User: The target is an NlpC/P60 domain-containing protein from Gemmatimonadota.

Target sequence: MWGGTQDNGFDCSGLIQYAYGQHGIRLPRMSRDQAHAGAEVTPVADALRPGDILLFSARPGAGVTHVGLYVGELKFIHSSNRGVKLSRLDPADPEGAYWLDRWVGARRVIP

Starting minibinder: MLPLDVRVNKTTRTLPVRADGESTFEFVLEGVRVRVRVRDGRATVTAFDEARRDGWISVKARGRTNVGKLFPGKSIVVPLRLN

The predicted pose of the binder on its target:
């Protein structure tokens, strides 16, 4: 979602909703509601599994403002108003450090 | 000996370790007390939240990386043996 909503998660959460909808699973539309879907996963990379939802916050105290879909090997896909990207959760990558700074949790919808 | 990189946020400490031995290192990075235990072909890194509740910690060896939002007594592990 472009256009000034503080929760850009409309685009990002729509991707997650679409992906899970392809598997017959309905998730909430908004990132802030997806933040409570399924079971909590410890935010440690080796606890993650492909399909886990990564939760991000744009700044301290903002709540969940962005979500992505973990695809393994420190990689996740997510959507911005510029399209779908593959990004890394690897501190050796400058983009990875950016997402690690904002990472606040993970959820598992399919056990 | 191989290099083990332990990083808290922007600061990295590199330790020489043996994959086939046991060793323990303790130090402070970015105000976070860190313990590294090497045994059974693995390095276990534990962060203790002495001054900070936010941020992340990573460990890397032989091209493998683990990372997490791990403070108060939580650990991350990286294997030291590769094929």
């Amino acid at each position: 979602m472009w256009g000034g909503t503080q929760d850009n998660g409309f685009d990002c959460s729509g991707l997650i909703q679409y992906a899970y909808g392809q598997h017959g699973i309905r998730l909430p539309r908004m990132s802030r509601d997806q933040a409570h879907a399924g079971a909590e996963v410890t935010p440690v990379a080796d606890a993650l599994r492909p399909g886990d939802i990564l939760l991000f916050s744009a700044r301290p105290g903002a709540g969940v403002t962005h979500v992505g879909l973990y695809v393994g090997e420190l990689k996740f896909i997510h959507s911005s108003n510029r399209g779908v990207k593959l990004s890394r959760l690897d501190p050796a990558d400058p983009e990875g450090a950016y997402w690690l700074d904002r990472w606040v949790g993970a959820r598992r919808v399919i056990p | 000996m191989l290099p083990l990189d332990v990083r808290v946020n922007k600061t990295t400490r590199t330790l020489p370790v043996r994959a086939d031995g046991e060793s323990t290192f303790e130090f402070v990075l970015e105000g976070v007390r860190v313990r590294v235990r090497v045994r059974d072909g693995r390095a276990t890194v534990t962060a203790f939240d002495e001054a900070r509740r936010d941020g992340w910690i990573s460990v890397k060896a032989r091209g493998r990386t683990n990372v997490g939002k791990l403070f108060p007594g939580k650990s991350i592990v990286v294997p030291l043996r590769l094929n």

All structures and binding outcomes here are computed predictions, not measurements.

Rate the binder changes W56N+I76V as positive, negative, or null for affinity.

Model: Strongly negative, by prediction. The binder's W56 lies against target P91, A97 and L100 and hydrogen-bonds to D101. Asparagine keeps only the L100 and D101 contacts, while valine at 76 still meets target V44. Losing the broad ring is the likelier cost, though the changes come together. The starting design remains the baseline.

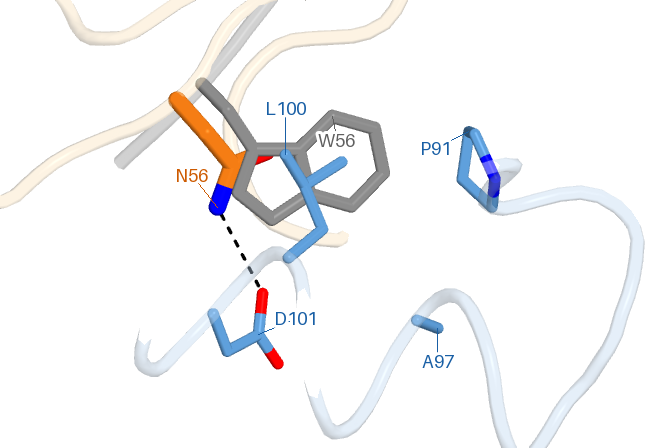
W56N beside target P91, A97, L100 and D101, with the old side chain gray, the new orange and the target blue. Throughout, dashed lines are the polar contacts of just the one model drawn; the text goes by what most predictions agree on, which may be fewer bonds.

User: Does the R7W+W56Q candidate still hold onto the target as well as before?

Model: No, it is predicted to hold on far less well. Position 7 trades a hydrogen bond to the target's P91 backbone for packing against P91 and A92. Glutamine at 56 contacts only target L100, so a tryptophan added at 7 apparently cannot replace the one removed.

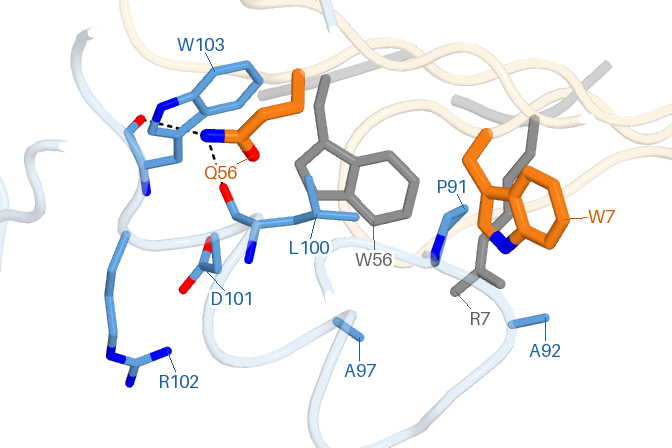
R7W+W56Q near target P91, A92, A97, L100 and D101.

User: Does V45I+V77T do anything to binding at all?

Model: Not really, it is modelled as neutral. Binder position 45 has no stable contact with either side chain, and 77 only grazes target D46. Neither change is kept.

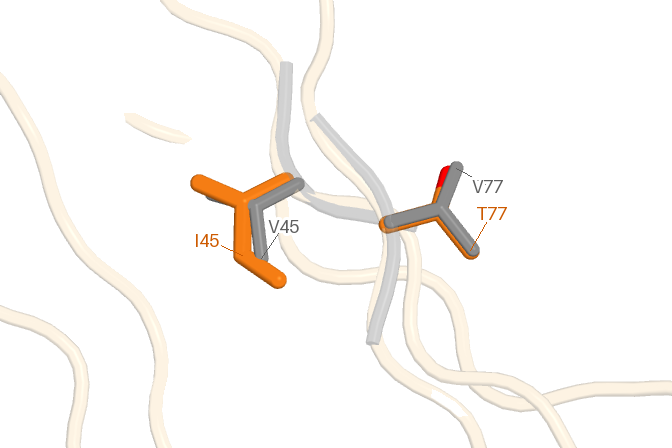
V45I+V77T, with no target residue close enough to draw.

User: After R7H+N66K, does the binder bind more or less avidly?

Model: Less avidly, the prediction suggests. The binder's N66 hydrogen-bonds to both the backbone and side chain of target D46, and lysine substitutes a salt bridge. Histidine at 7 rests against target P91 without arginine's hydrogen bond. Charge pairing may not repay the lost bonds.

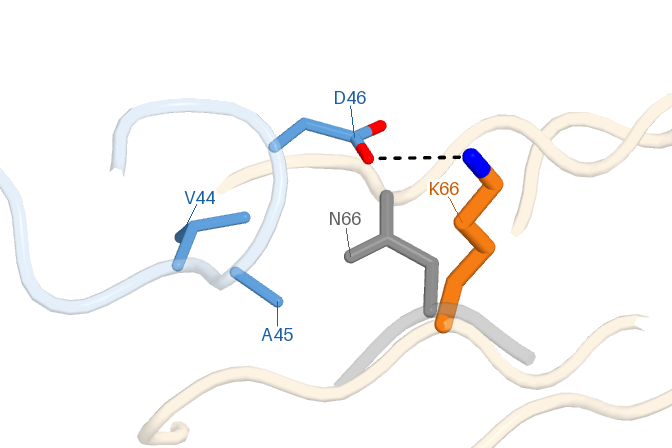
N66K beside target V44, A45 and D46.

User: Does L2I+S58A make this a weaker binder?

Model: No, a stronger one in the prediction, and this candidate becomes the baseline. Binder position 2 makes no lasting contact, and 58 only brushes target P91 before and after. Alanine may suit that nonpolar ring better than serine, but the contacts do not explain the gain.

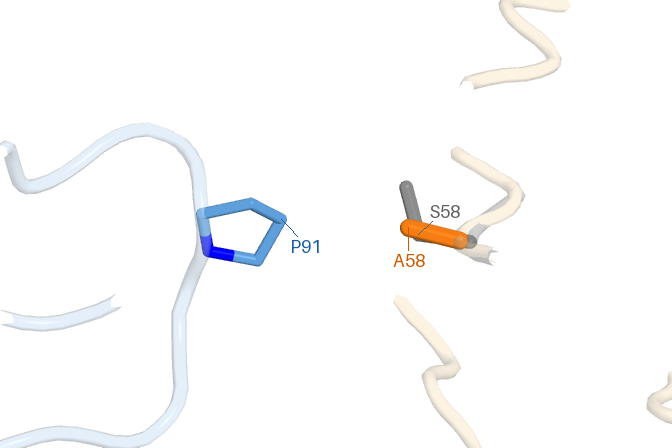
S58A beside target P91.

User: Is R7Q+N9I positive, negative, or null for affinity?

Model: Null is the expectation, so the baseline stays. Glutamine at 7 still lies against target P91 but drops the backbone hydrogen bond, and position 9 loses a marginal contact with target D101. Both interactions look dispensable.

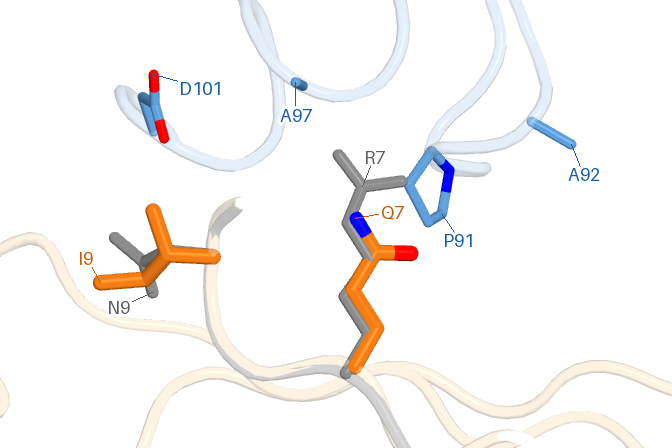
R7Q+N9I near target P91, A92, A97 and D101.

User: With W56R+G68W, does the binder hold on as well as before?

Model: No, predicted binding is far weaker. The candidate cannot be placed reliably on the target, so its contacts are unknown. Arginine puts charge where the binder's W56 covers a nonpolar patch, and tryptophan adds bulk where its G68 skims target P43, V44 and W103. Either could disrupt the fit.

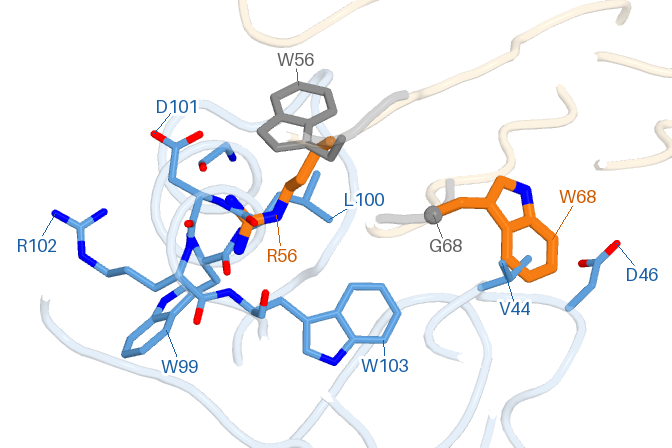
W56R+G68W laid onto the baseline's pose, near target V44, L100, D101 and W103.

User: Does N66L+V67Y affect binding at all?

Model: Yes, it is expected to weaken it greatly, and no dependable bound arrangement emerges. Leucine cannot make the side-chain hydrogen bonds that asparagine offers target D46. The binder's V67 pairs backbones with target A45 and touches L100, in a space that may be too small for tyrosine.

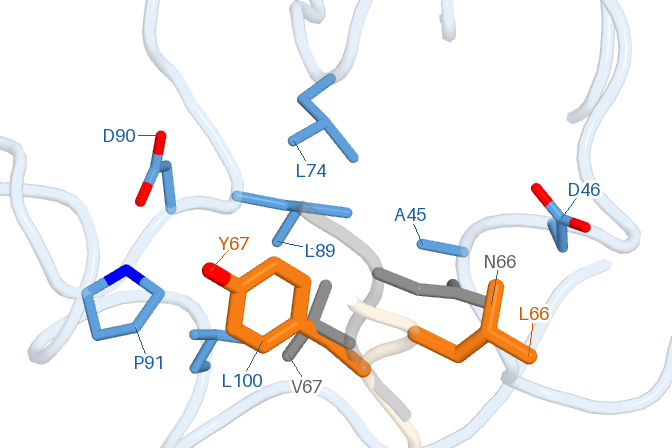
N66L+V67Y near target A45, D46, L74 and L100.

User: After R53Y+K69L, is binding more or less avid?

Model: Far less avid, as modelled. The binder's K69 lies along target P43 and W103 and hydrogen-bonds to the backbones of L100 and W103. Leucine keeps the packing and the backbone pairing with P43, and adds target V104, but has no amine for those bonds, a plausible cost. Position 53 loses only a faint contact with target P60.

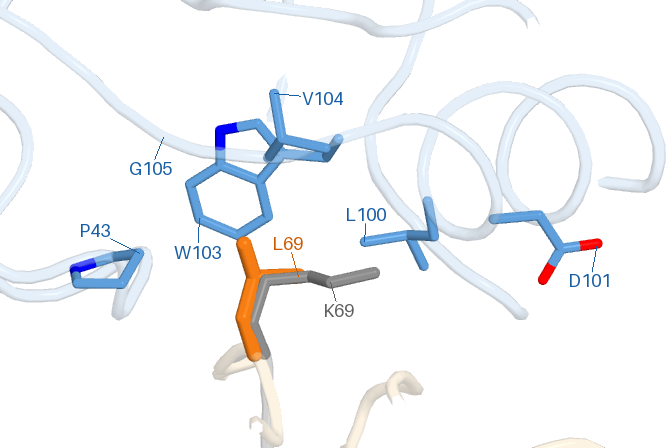
K69L among target P43, L100, W103 and V104.

User: Does T65V+I76F weaken the binder?

Model: Yes, it is predicted to be weaker. Position 65 still meets target L74, and 76 still meets target V44. Elsewhere, binder R7 leaves target P91 and binder N66 gains a bond to the target's A45 backbone. These shifts give no clear cause.

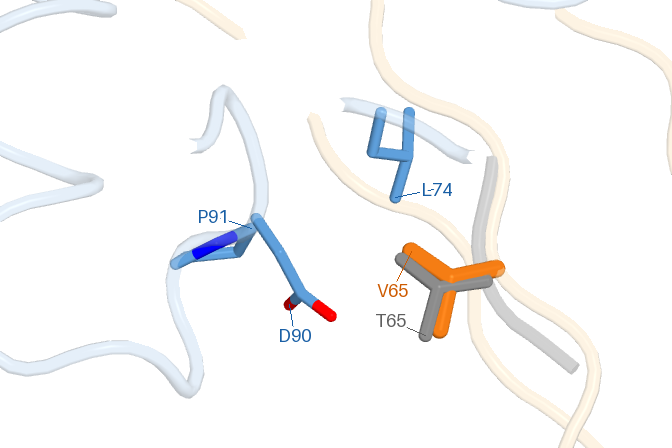
T65V beside target L74, D90 and P91.

User: Rate V67L+G68I for affinity: positive, negative, or null?

Model: Strongly negative, as computed. Leucine at 67 keeps valine's contacts and adds packing against target A45, L74 and W103. Isoleucine at 68 meets target V44, which binder I76 loses. The extra bulk may crowd a strand that needs to lie close to the target, so more contact need not mean a better fit.

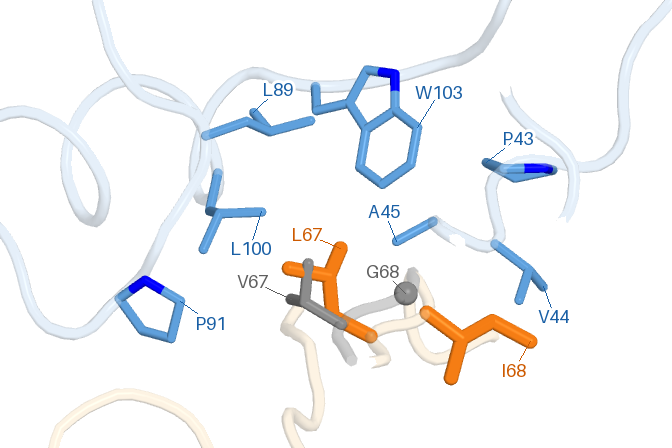
V67L+G68I near target V44, A45, L100 and W103.

User: Does K69I+V77Y hold onto the target as well as the baseline?

Model: No, its predicted hold is far poorer, with no trustworthy placement. Isoleucine, like leucine, lacks the amine that binder K69 offers the target backbone. Tyrosine at 77, a position that only grazes target D46 in the baseline, could also contribute.

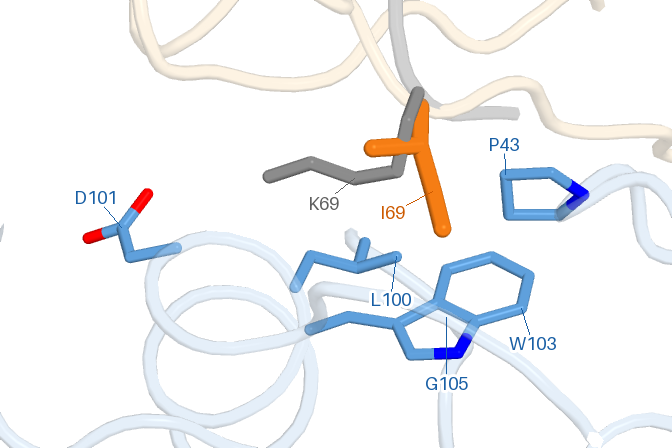
K69I laid onto the baseline's pose, near target P43, L100 and W103.

User: Does E50L+F71E do anything to binding?

Model: Yes, it weakens predicted binding. The binder's F71 rests against target T42, a contact glutamate loses, and binder K69 gives up its bond to the target's L100 backbone. Position 50 has no stable contact either way, making the missing ring the likelier cause.

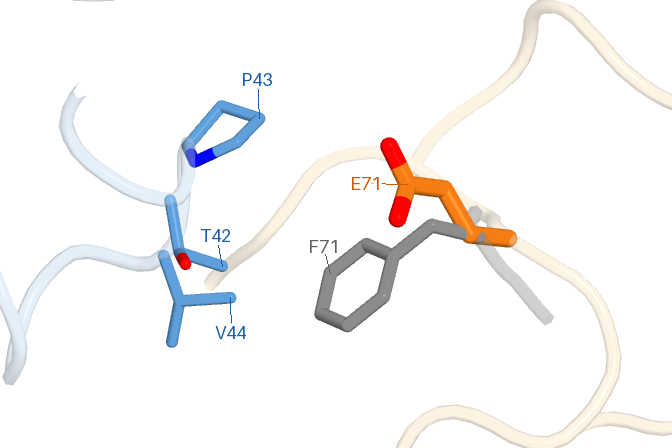
F71E beside target T42, P43 and V44.

User: After R53N+K69L, does it bind more or less avidly?

Model: Less avidly, by prediction. Position 53 again loses its light touch on target P60, and leucine again gains target V104 but forfeits the bonds to L100 and W103. Both K69L candidates decline, which implicates the lost lysine, though the smaller drop here suggests that 53 matters too.

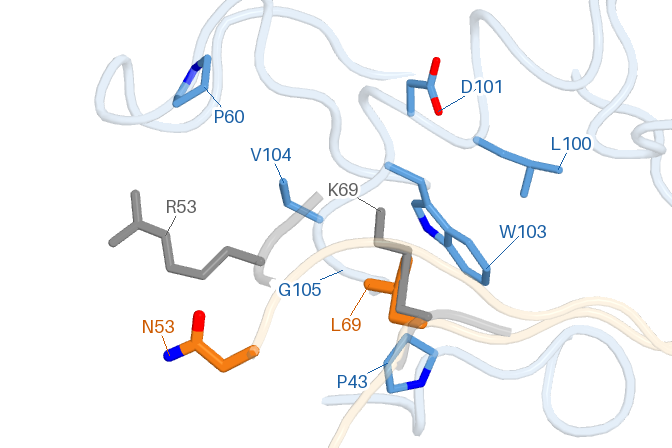
R53N+K69L near target P43, P60, L100, W103 and V104.

User: Does N66R+G68V make it a weaker binder?

Model: Yes, it is expected to be much weaker, and its position on the target is uncertain. Arginine could pair with target D46 but may, like lysine, be too long to copy asparagine's bonding. Valine at binder position 68 adds bulk near target V44, again suggesting crowding.

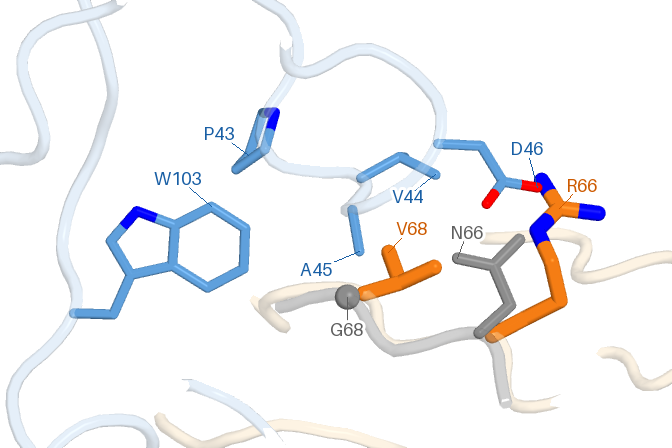
N66R+G68V near target P43, V44, A45 and D46.

User: Would you rate V32A+D40R positive, negative, or null for affinity?

Model: Positive in the prediction, so both changes join the baseline. Neither position contacts the target consistently, so any effect is presumably indirect. Binder N66 and K69 gain hydrogen bonds to the backbones of target A45 and D101 respectively, binder F71 reaches target V104, and binder R7 leaves target P91.

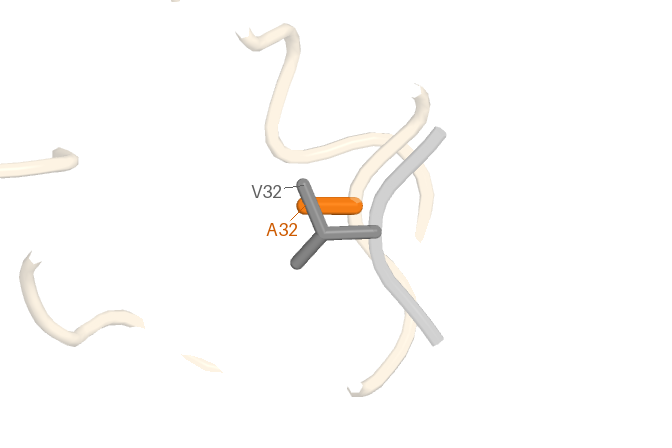
V32A, with no target residue near enough to show.

User: Does V17L+V77T still hold on as well?

Model: No, far less well, as modelled. Position 17 has no stable contact and 77 only brushes target V44, before and after. Binder T65, N66 and F71 lose contacts with target L74, A45 and P43 respectively, although binder R7 regains target P91 and binder R81 forms a salt bridge with target D46. V77T also appears in a neutral candidate, so V17L may be disturbing the fold, but neither change is tested alone.

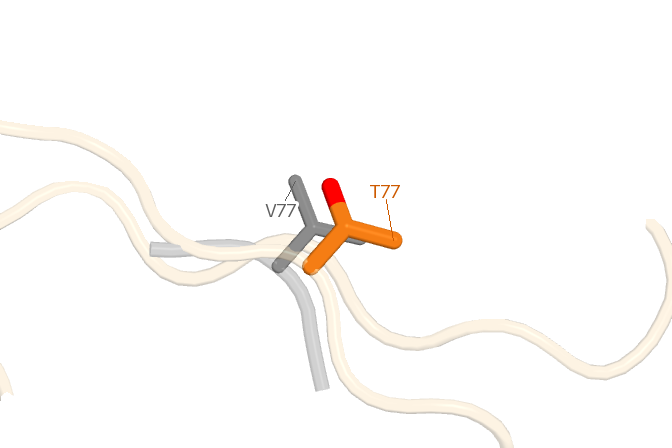
V77T, with no target residue within drawing range.

User: Which design is best overall?

Model: The one carrying L2I+V32A+D40R+S58A, predicted to bind far better than the start, with a confidently modelled interface.

Final sequence: MIPLDVRVNKTTRTLPVRADGESTFEFVLEGARVRVRVRRGRATVTAFDEARRDGWIAVKARGRTNVGKLFPGKSIVVPLRLN

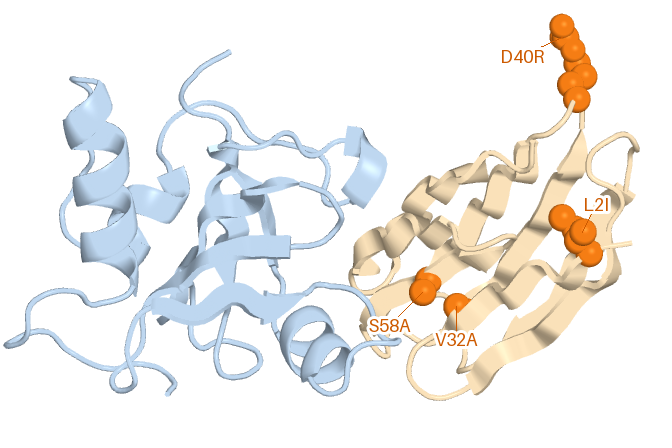
The final complex, with the target pale blue, the binder pale orange and side chains that differ from the start as orange spheres.

User: What does this target want from a binder?

Model: The predictions favor a binder strand whose V67 and K69 pair backbones with target A45 and P43. Along it, they prefer a short hydrogen-bonding asparagine at 66 for target D46, a compact valine at 67, glycine at 68, and lysine at 69 to reach the backbones of target L100, D101 and W103.

Around that strand, they favor tryptophan at 56 over target P91, A97 and L100, a small alanine at 58, and an aromatic ring at 71. Binder T65 and I76 cover target L74 and V44, while the hydrogen bond from binder R7 looks optional.

They disfavor losing the rings at 56 or 71, enlarging 66 through 68, and making 69 purely hydrophobic. Since every candidate pairs two changes, each of these preferences remains an inference.